User: An aspartate sits in a loop of the phage tail tube protein from Xanthobacter autotrophicus, facing a helical minibinder.

Target: MAKPTTFRGTSLLIKLGDGATPTEAFDFPCGLTTNGLNRSGETNDVTVPDCDDPDAPAWTEREVSTMSWEASGSGILAAESVEVWDDWFSSGIAKNVQVDVGSVGTGRRYTGRALLTSYNITGERGQKVTVEVTISGDGELVAADLT

Starting binder: SYLAYFDQRMKLAKVYLKNIEQKGISQERVDAYEELLERVAKRFKEAVEEAEEEGDPELEKLKKQRKKFKKMRKEMMKMIKMMRKMLAAQ

The predicted pose of the binder on its target:
Amino acid sequence: MAKPTTFRGTSLLIKLGDGATPTEAFDFPCGLTTNGLNRSGETNDVTVPDCDDPDAPAWTEREVSTMSWEASGSGILAAESVEVWDDWFSSGIAKNVQVDVGSVGTGRRYTGRALLTSYNITGERGQKVTVEVTISGDGELVAADLT
Amino acid sequence: SYLAYFDQRMKLAKVYLKNIEQKGISQERVDAYEELLERVAKRFKEAVEEAEEEGDPELEKLKKQRKKFKKMRKEMMKMIKMMRKMLAAQ
Repeated sequence: MAKPTTFRGTSLLIKLGDGATPTEAFDFPCGLTTNGLNRSGETNDVTVPDCDDPDAPAWTEREVSTMSWEASGSGILAAESVEVWDDWFSSGIAKNVQVDVGSVGTGRRYTGRALLTSYNITGERGQKVTVEVTISGDGELVAADLT
Repeated sequence: SYLAYFDQRMKLAKVYLKNIEQKGISQERVDAYEELLERVAKRFKEAVEEAEEEGDPELEKLKKQRKKFKKMRKEMMKMIKMMRKMLAAQ
């Protein structure tokens, strides 16, 4: 059996949008070394009548879909990232977020609006300051090929 | 599940309110809060209708949760109206 292709942990990146229009730029905050994306969705019940199949039932198509998603990150709080996290947390509003999984050509990009719901900084004497963030989606998460 | 999804949505709405209370009233924060509440209300209605049609065994719990959300939203919309009046007085 061929071994399945897997992604390395360093190929999951959280990128934050700057809010610019018409073209928004996305940059990853330096220092996050452990990242996650949790997605939860409702099963879509889509039944489409098949006019060429006399045995197929026919009924009105109905689709209800939801997506609950959350991104998380932890690592070292980089000096160049402090303002980005502070400003976002202080804003109290959503920001566009991209989560890239894998590499160009084989990976996926997930894009959605999210609120920074937790921003924890922990310092210990003699250690670098650590950061933990929780990013909660407040809208749809859209998937595309990573190009 | 729907129950877990809407629990998360209601918690997120409370975070938006807490942000306004702690960080101040602004047009952007009030707009984001109201928009979230409207999206959740629409999605709740759709989810209950789907659960009714499919005979979802959690239907009654979902209806109870929606009733709780409707009560919460009614009070939150009163607060939004007051906050918008305060912004307009600027």

Model: All structures and outcomes here are predictions, with no binder made or measured. Each mutant carries swaps in the binder and is built on, and compared with, the best design so far, the incumbent.

User: What do E38N and D56H do?

Model: Neither original residue steadily touches the target. The modelled interface improves, and both swaps stay. Binder His56 only grazes target Glu42, so contacts don't explain the gain.

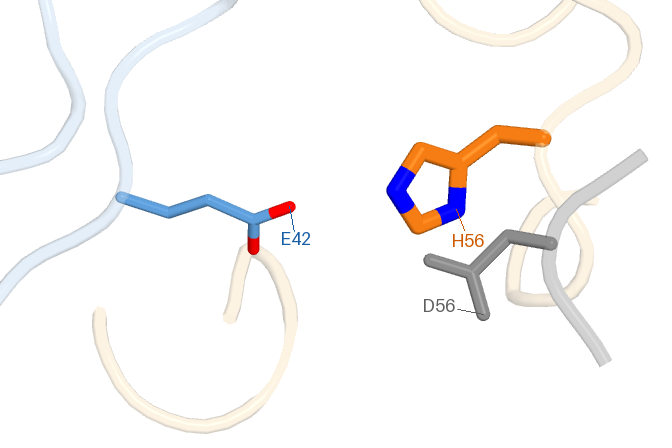
D56H near target Glu42, with the old side chain gray, the new one orange and target residues blue. In every panel, a dashed line is a polar contact in that particular model; the text counts only contacts that most of the models share.

User: And S1H with R39K?

Model: Binder Ser1 brushes target Glu42, while binder Arg39 grips target Asp138 by a salt bridge and a backbone hydrogen bond. The modelled interface deteriorates sharply, leaving no reliable pose. Lysine keeps the charge but perhaps cannot reproduce arginine's bonding geometry.

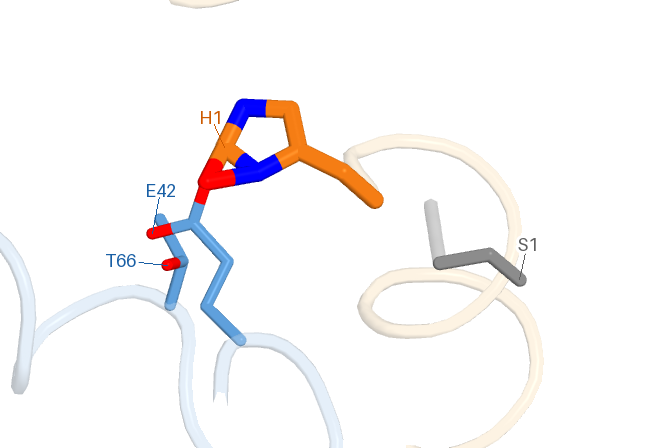
S1H with target Glu42 and Thr66.

User: Y5D, Q8I and L36K?

Model: The tyrosine lies against target Thr66, Met67 and Ser68, the glutamine meets Ser68, and the leucine skims Asp138. These swaps are expected to hurt badly, and the binder's placement becomes uncertain. Lost aromatic packing is one possible cause.

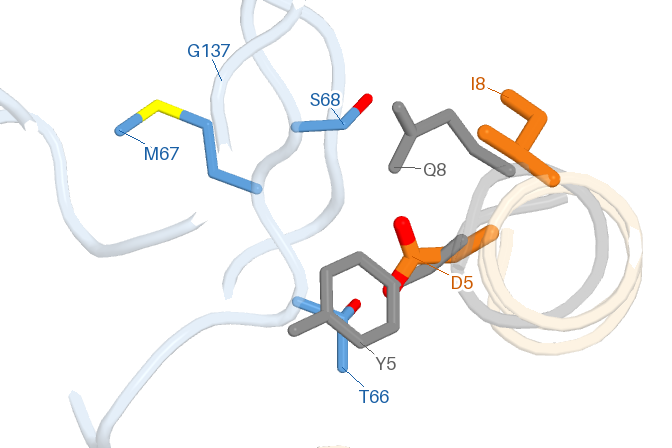
Y5D and Q8I overlaid on the earlier pose, with target Thr66, Met67 and Ser68.

User: How about R29Y and E54D?

Model: Binder Arg29 hydrogen-bonds to the backbone of target Ser90 and Ser91; the glutamate hardly reaches target Asn44. The modelled interface deteriorates severely, without a dependable docking. Tyrosine probably cannot replace arginine's several hydrogen-bond donors.

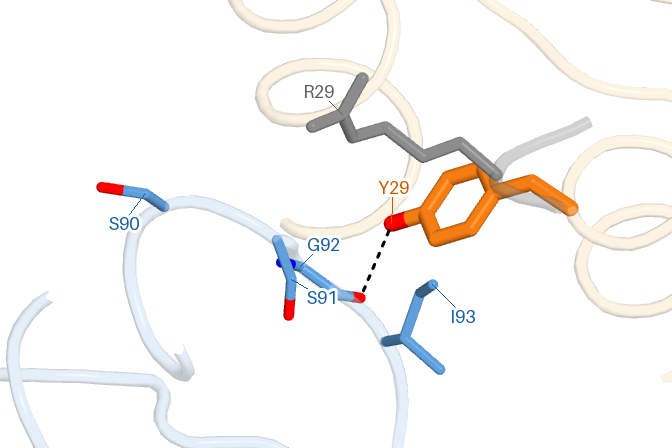
R29Y with target Ser90 and Ser91.

User: L12M with R29K?

Model: Binder Leu12 rests on target Leu115 and Asp138, and the arginine holds those same serines. This pair is expected to hurt greatly, and no convincing pose emerges. Either leucine's shape or arginine's forked tip may be missed.

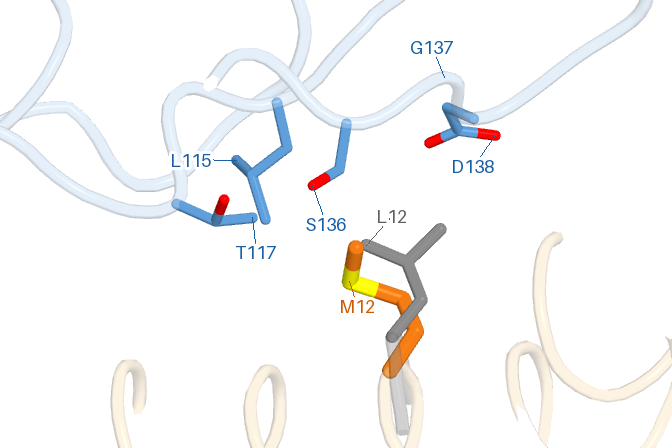
L12M overlaid on the earlier pose, with target Leu115 and Asp138.

User: R9Q and L36H?

Model: Binder Arg9 bonds to the backbone of target Gly137 and Asp138, and the leucine skims Asp138. The modelled interface improves, making this mutant the incumbent. Binder Gln9 bonds to the backbone of target Gly137 and Gly139, while binder His36 packs against Asp138 and hydrogen-bonds to it. Both plausibly suit this polar loop, though neither is tried alone.

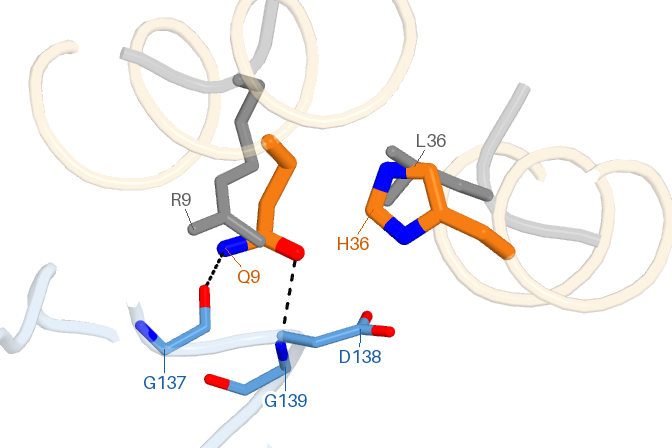
R9Q and L36H with target Gly137, Asp138 and Gly139.

User: What about Y33L and F44Y?

Model: Neither position has a lasting target contact. The modelled interface is essentially unchanged, so the incumbent stays. The replacements also sit clear of the target, which probably explains it.

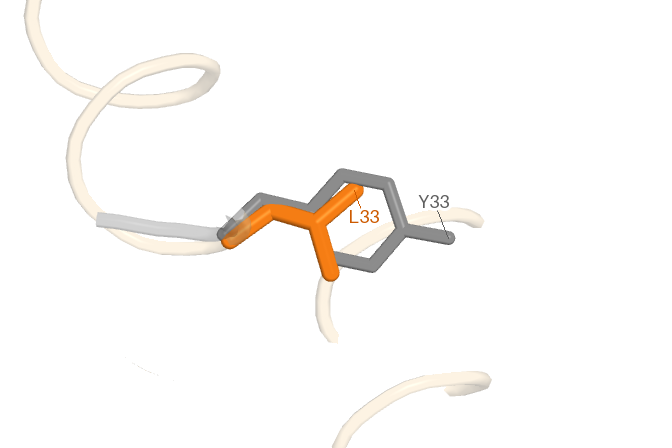
Y33L, with no target residue close enough to draw.

User: Y2Q plus R43I?

Model: Binder Tyr2 leans on target Thr66, and binder Arg43 now pairs with target Glu140. The swaps are expected to hurt. Both replacements make only glancing contact, so the lost salt bridge or packing may be responsible.

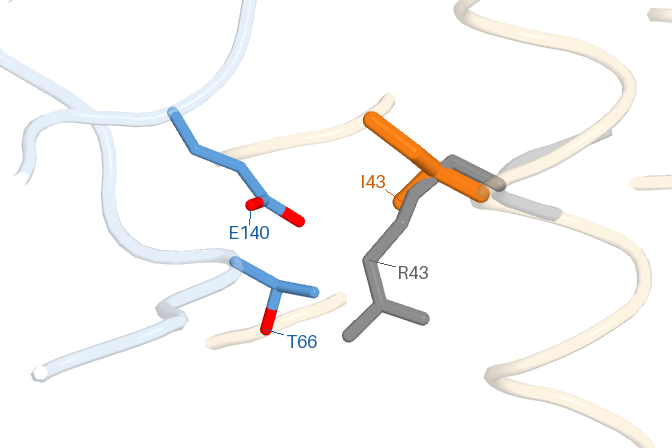
R43I with target Thr66 and Glu140.

User: A4Y and R39Q?

Model: The alanine grazes target Ser68; the arginine bridges to target Asp138 while lying against the like-charged target Arg113. Here the modelled interface deteriorates. Binder Tyr4 gains packing with target Ser40 and Ser68, apparently too little to offset the salt bridge that glutamine gives up.

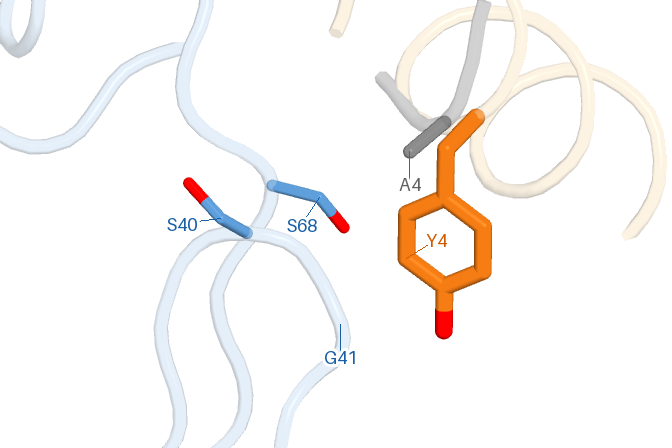
A4Y with target Ser40, Gly41 and Ser68.

User: K23N with R29S?

Model: The lysine bonds to the target backbone at Phe89, the arginine at Ser90 and Ser91. The combination is expected to hurt. Binder Asn23 picks up the Ser90 backbone, but binder Ser29 merely brushes target Ile93. Shorter side chains seem to cover this helix end less well.

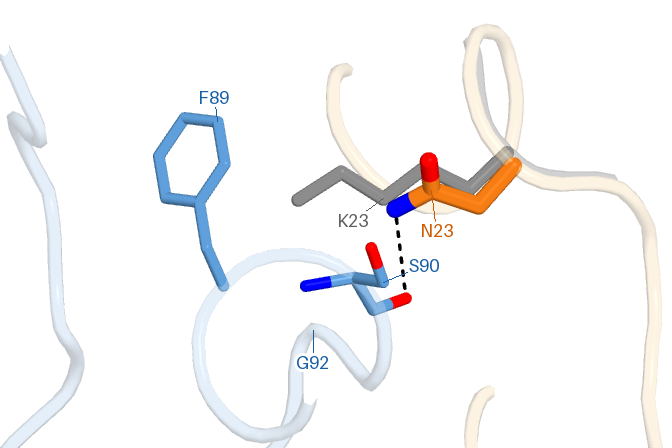
K23N with target Phe89, Ser90 and Gly92.

User: A4K, Q9K and H36F?

Model: The alanine grazes target Ser68, the glutamine bonds to target Gly137 and Gly139, and the histidine to Asp138. The modelled interface deteriorates greatly. Binder Lys4 scarcely reaches the target, Lys9 keeps only the Gly137 bond, and Phe36 packs without bonding. Losing hydrogen bonds to the loop is the likely cost.

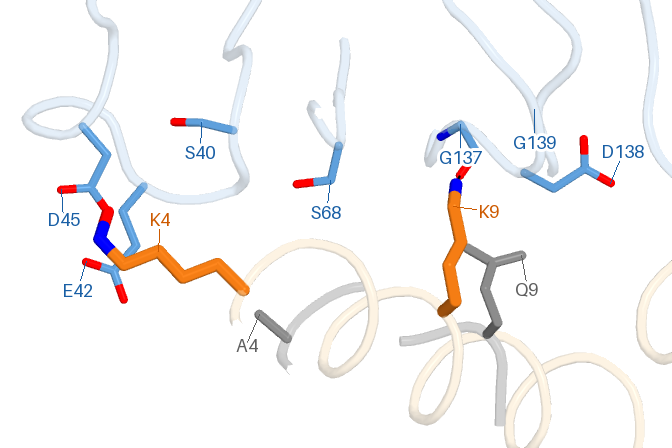
Q9K and A4K with target Ser40, Ser68, Gly137 and Gly139.

User: V15I and M79K?

Model: Binder Val15 touches target Leu115; the methionine has no steady target partner. Little change is predicted, and neither swap is kept. Isoleucine also reaches target Thr117, so the extra bulk appears merely tolerated.

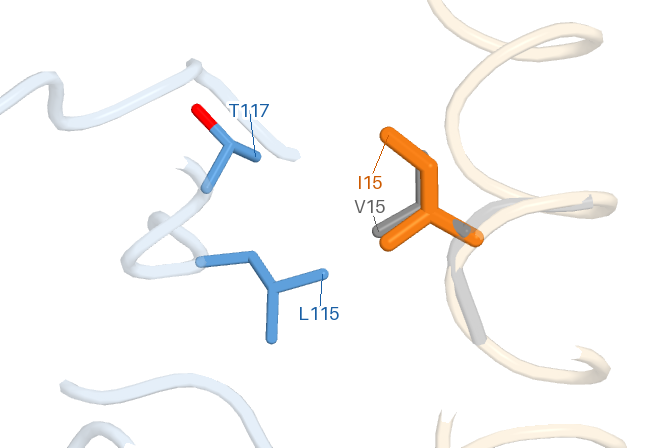
V15I with target Leu115 and Thr117.

User: L12V with H36R?

Model: Both original residues press against target Asp138, the leucine also against Leu115. The swaps are expected to hurt severely, with no trustworthy pose. Valine may be too short, or arginine too long despite its complementary charge.

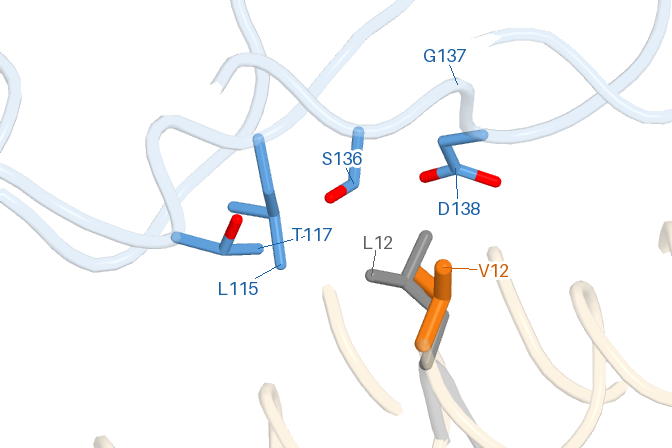
L12V overlaid on the earlier pose, with target Leu115 and Asp138.

User: Y5I, Y16Q and R43H?

Model: Binder Tyr5 now spans target Thr66, Met67, Gly139 and Glu140. Binder Tyr16 covers target Leu115 and bonds to Asp138, and the arginine pairs with Glu140. The modelled interface deteriorates drastically, leaving the docking unresolved. Removing both rings probably strips away much of the packing.

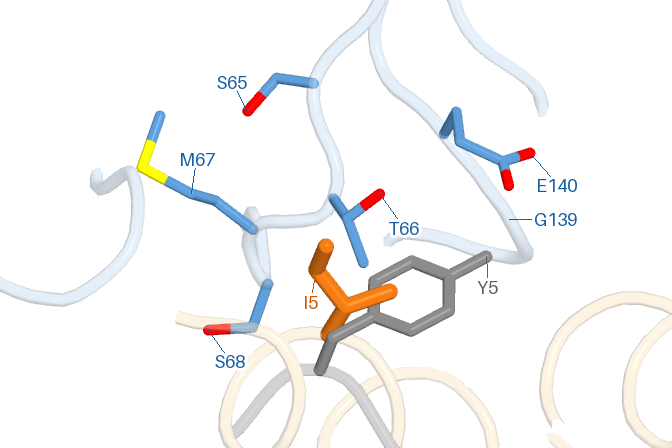
Y5I overlaid on the earlier pose, with target Thr66, Met67, Gly139 and Glu140.

User: A4Q and N19M?

Model: The alanine skims target Ser68, and binder Asn19 bonds to the backbone of target Gly92. This pair is expected to hurt. The glutamine makes only faint contact, while methionine lies against target Phe89 and Gly92 without the bond, possibly a poor trade.

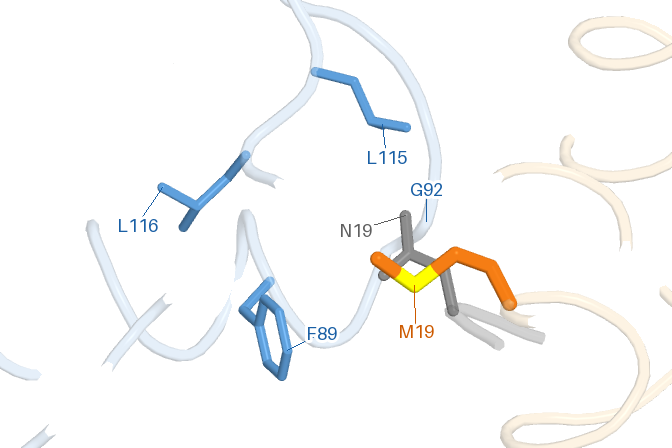
N19M with target Phe89 and Gly92.

User: Y2S and E28K?

Model: The tyrosine leans on target Thr66, and the glutamate brushes target Ile93. The modelled interface holds about level, and the incumbent remains. Both replacements touch only lightly. Binder Tyr2 thus looks dispensable, which points toward R43I as the problem in the Y2Q mutant.

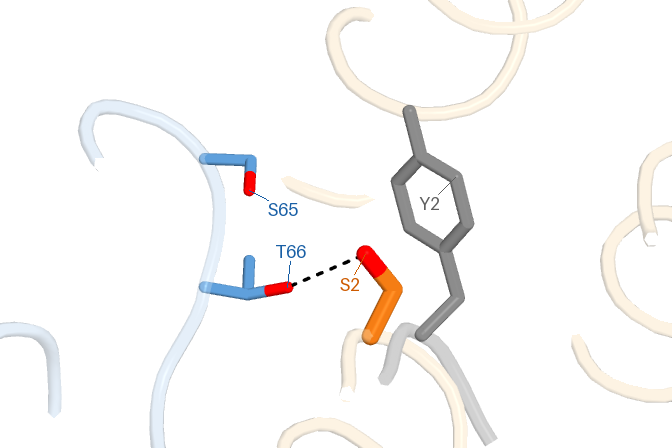
Y2S with target Ser65 and Thr66.

User: Y5I, K23R and R39M?

Model: The tyrosine spans the target loops around Met67 and Gly139, the lysine bonds to target Phe89, and the arginine pairs with Asp138. The modelled interface deteriorates. Binder Arg23 preserves its bond, but isoleucine retains only Met67, and the new methionine exchanges the salt bridge for packing. Either loss could be responsible.

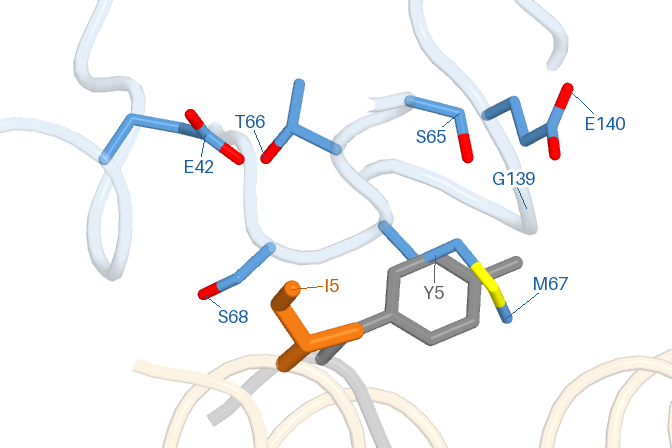
Y5I with target Thr66, Met67, Gly139 and Glu140.

User: Q8K with R39M?

Model: Binder Gln8 touches target Ser68 and bonds to the backbone of target Trp69; the arginine pairs with Asp138. These swaps are expected to hurt. Lysine trades the backbone bond for a salt bridge to target Glu70, and methionine rests on target Gly139. The new charge pair apparently cannot cover the losses.

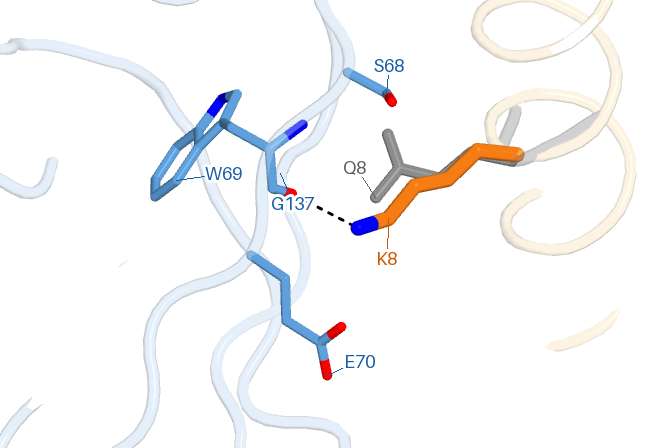
Q8K with target Ser68, Trp69 and Glu70.

User: E35D, E53A and M79K?

Model: None of the original residues steadily contacts the target. The modelled interface improves, and all three swaps are kept. Binder Asp35 just reaches target Arg113, perhaps easing its repulsion with binder Arg39, and binder Gln8 gains a backbone bond to target Gly137. No single swap can be credited.

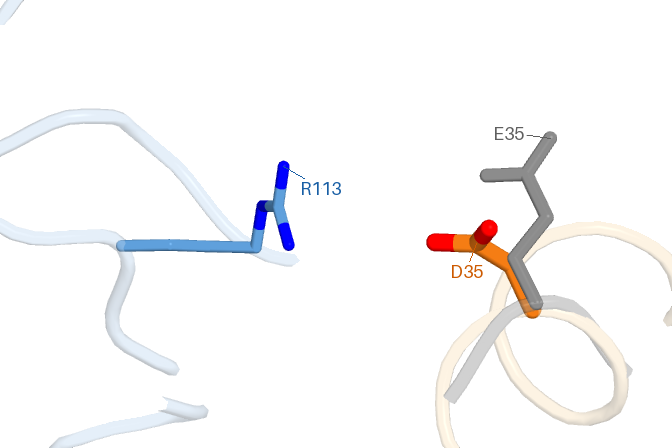
E35D with target Arg113.

User: Which design comes out best?

Model: That mutant, carrying R9Q, E35D, L36H, E38N, E53A, D56H and M79K. Its modelled interface improves greatly on the start and is confidently predicted.

Final binder: SYLAYFDQQMKLAKVYLKNIEQKGISQERVDAYEDHLNRVAKRFKEAVEEAEAEGHPELEKLKKQRKKFKKMRKEMMKKIKMMRKMLAAQ

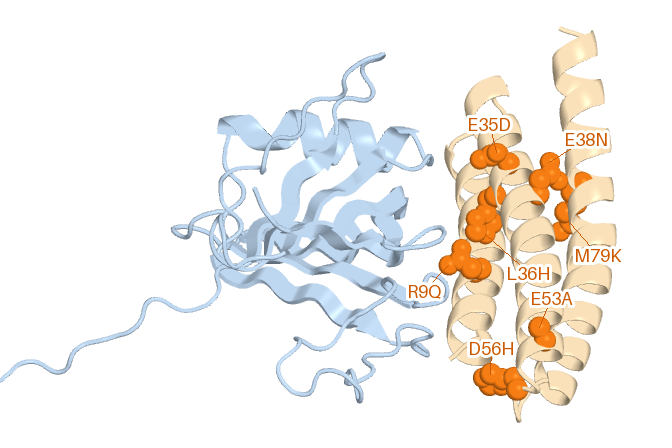
The final complex, with the target pale blue, the binder pale orange and side chains that differ from the start as orange spheres.

User: So what does this target want?

Model: The predictions favor surrounding target Asp138 with hydrogen bonds from binder Tyr16 and His36 and a salt bridge from Arg39, while binder Gln8 and Gln9 bond to the neighboring backbone. They favor hydrophobic binder Leu12 and Val15 over target Leu115, and an aromatic Tyr5 over target Thr66 and Met67. At the target helix ending in Ser91, they prefer long donors, binder Lys23 and Arg29, with polar Asn19 nearby.

They disfavor replacing binder Tyr5, Leu12, Arg29, His36 or Arg39, even with similar residues, and new peripheral contacts do not appear to compensate. Because the swaps come in groups, each position's preference remains an inference.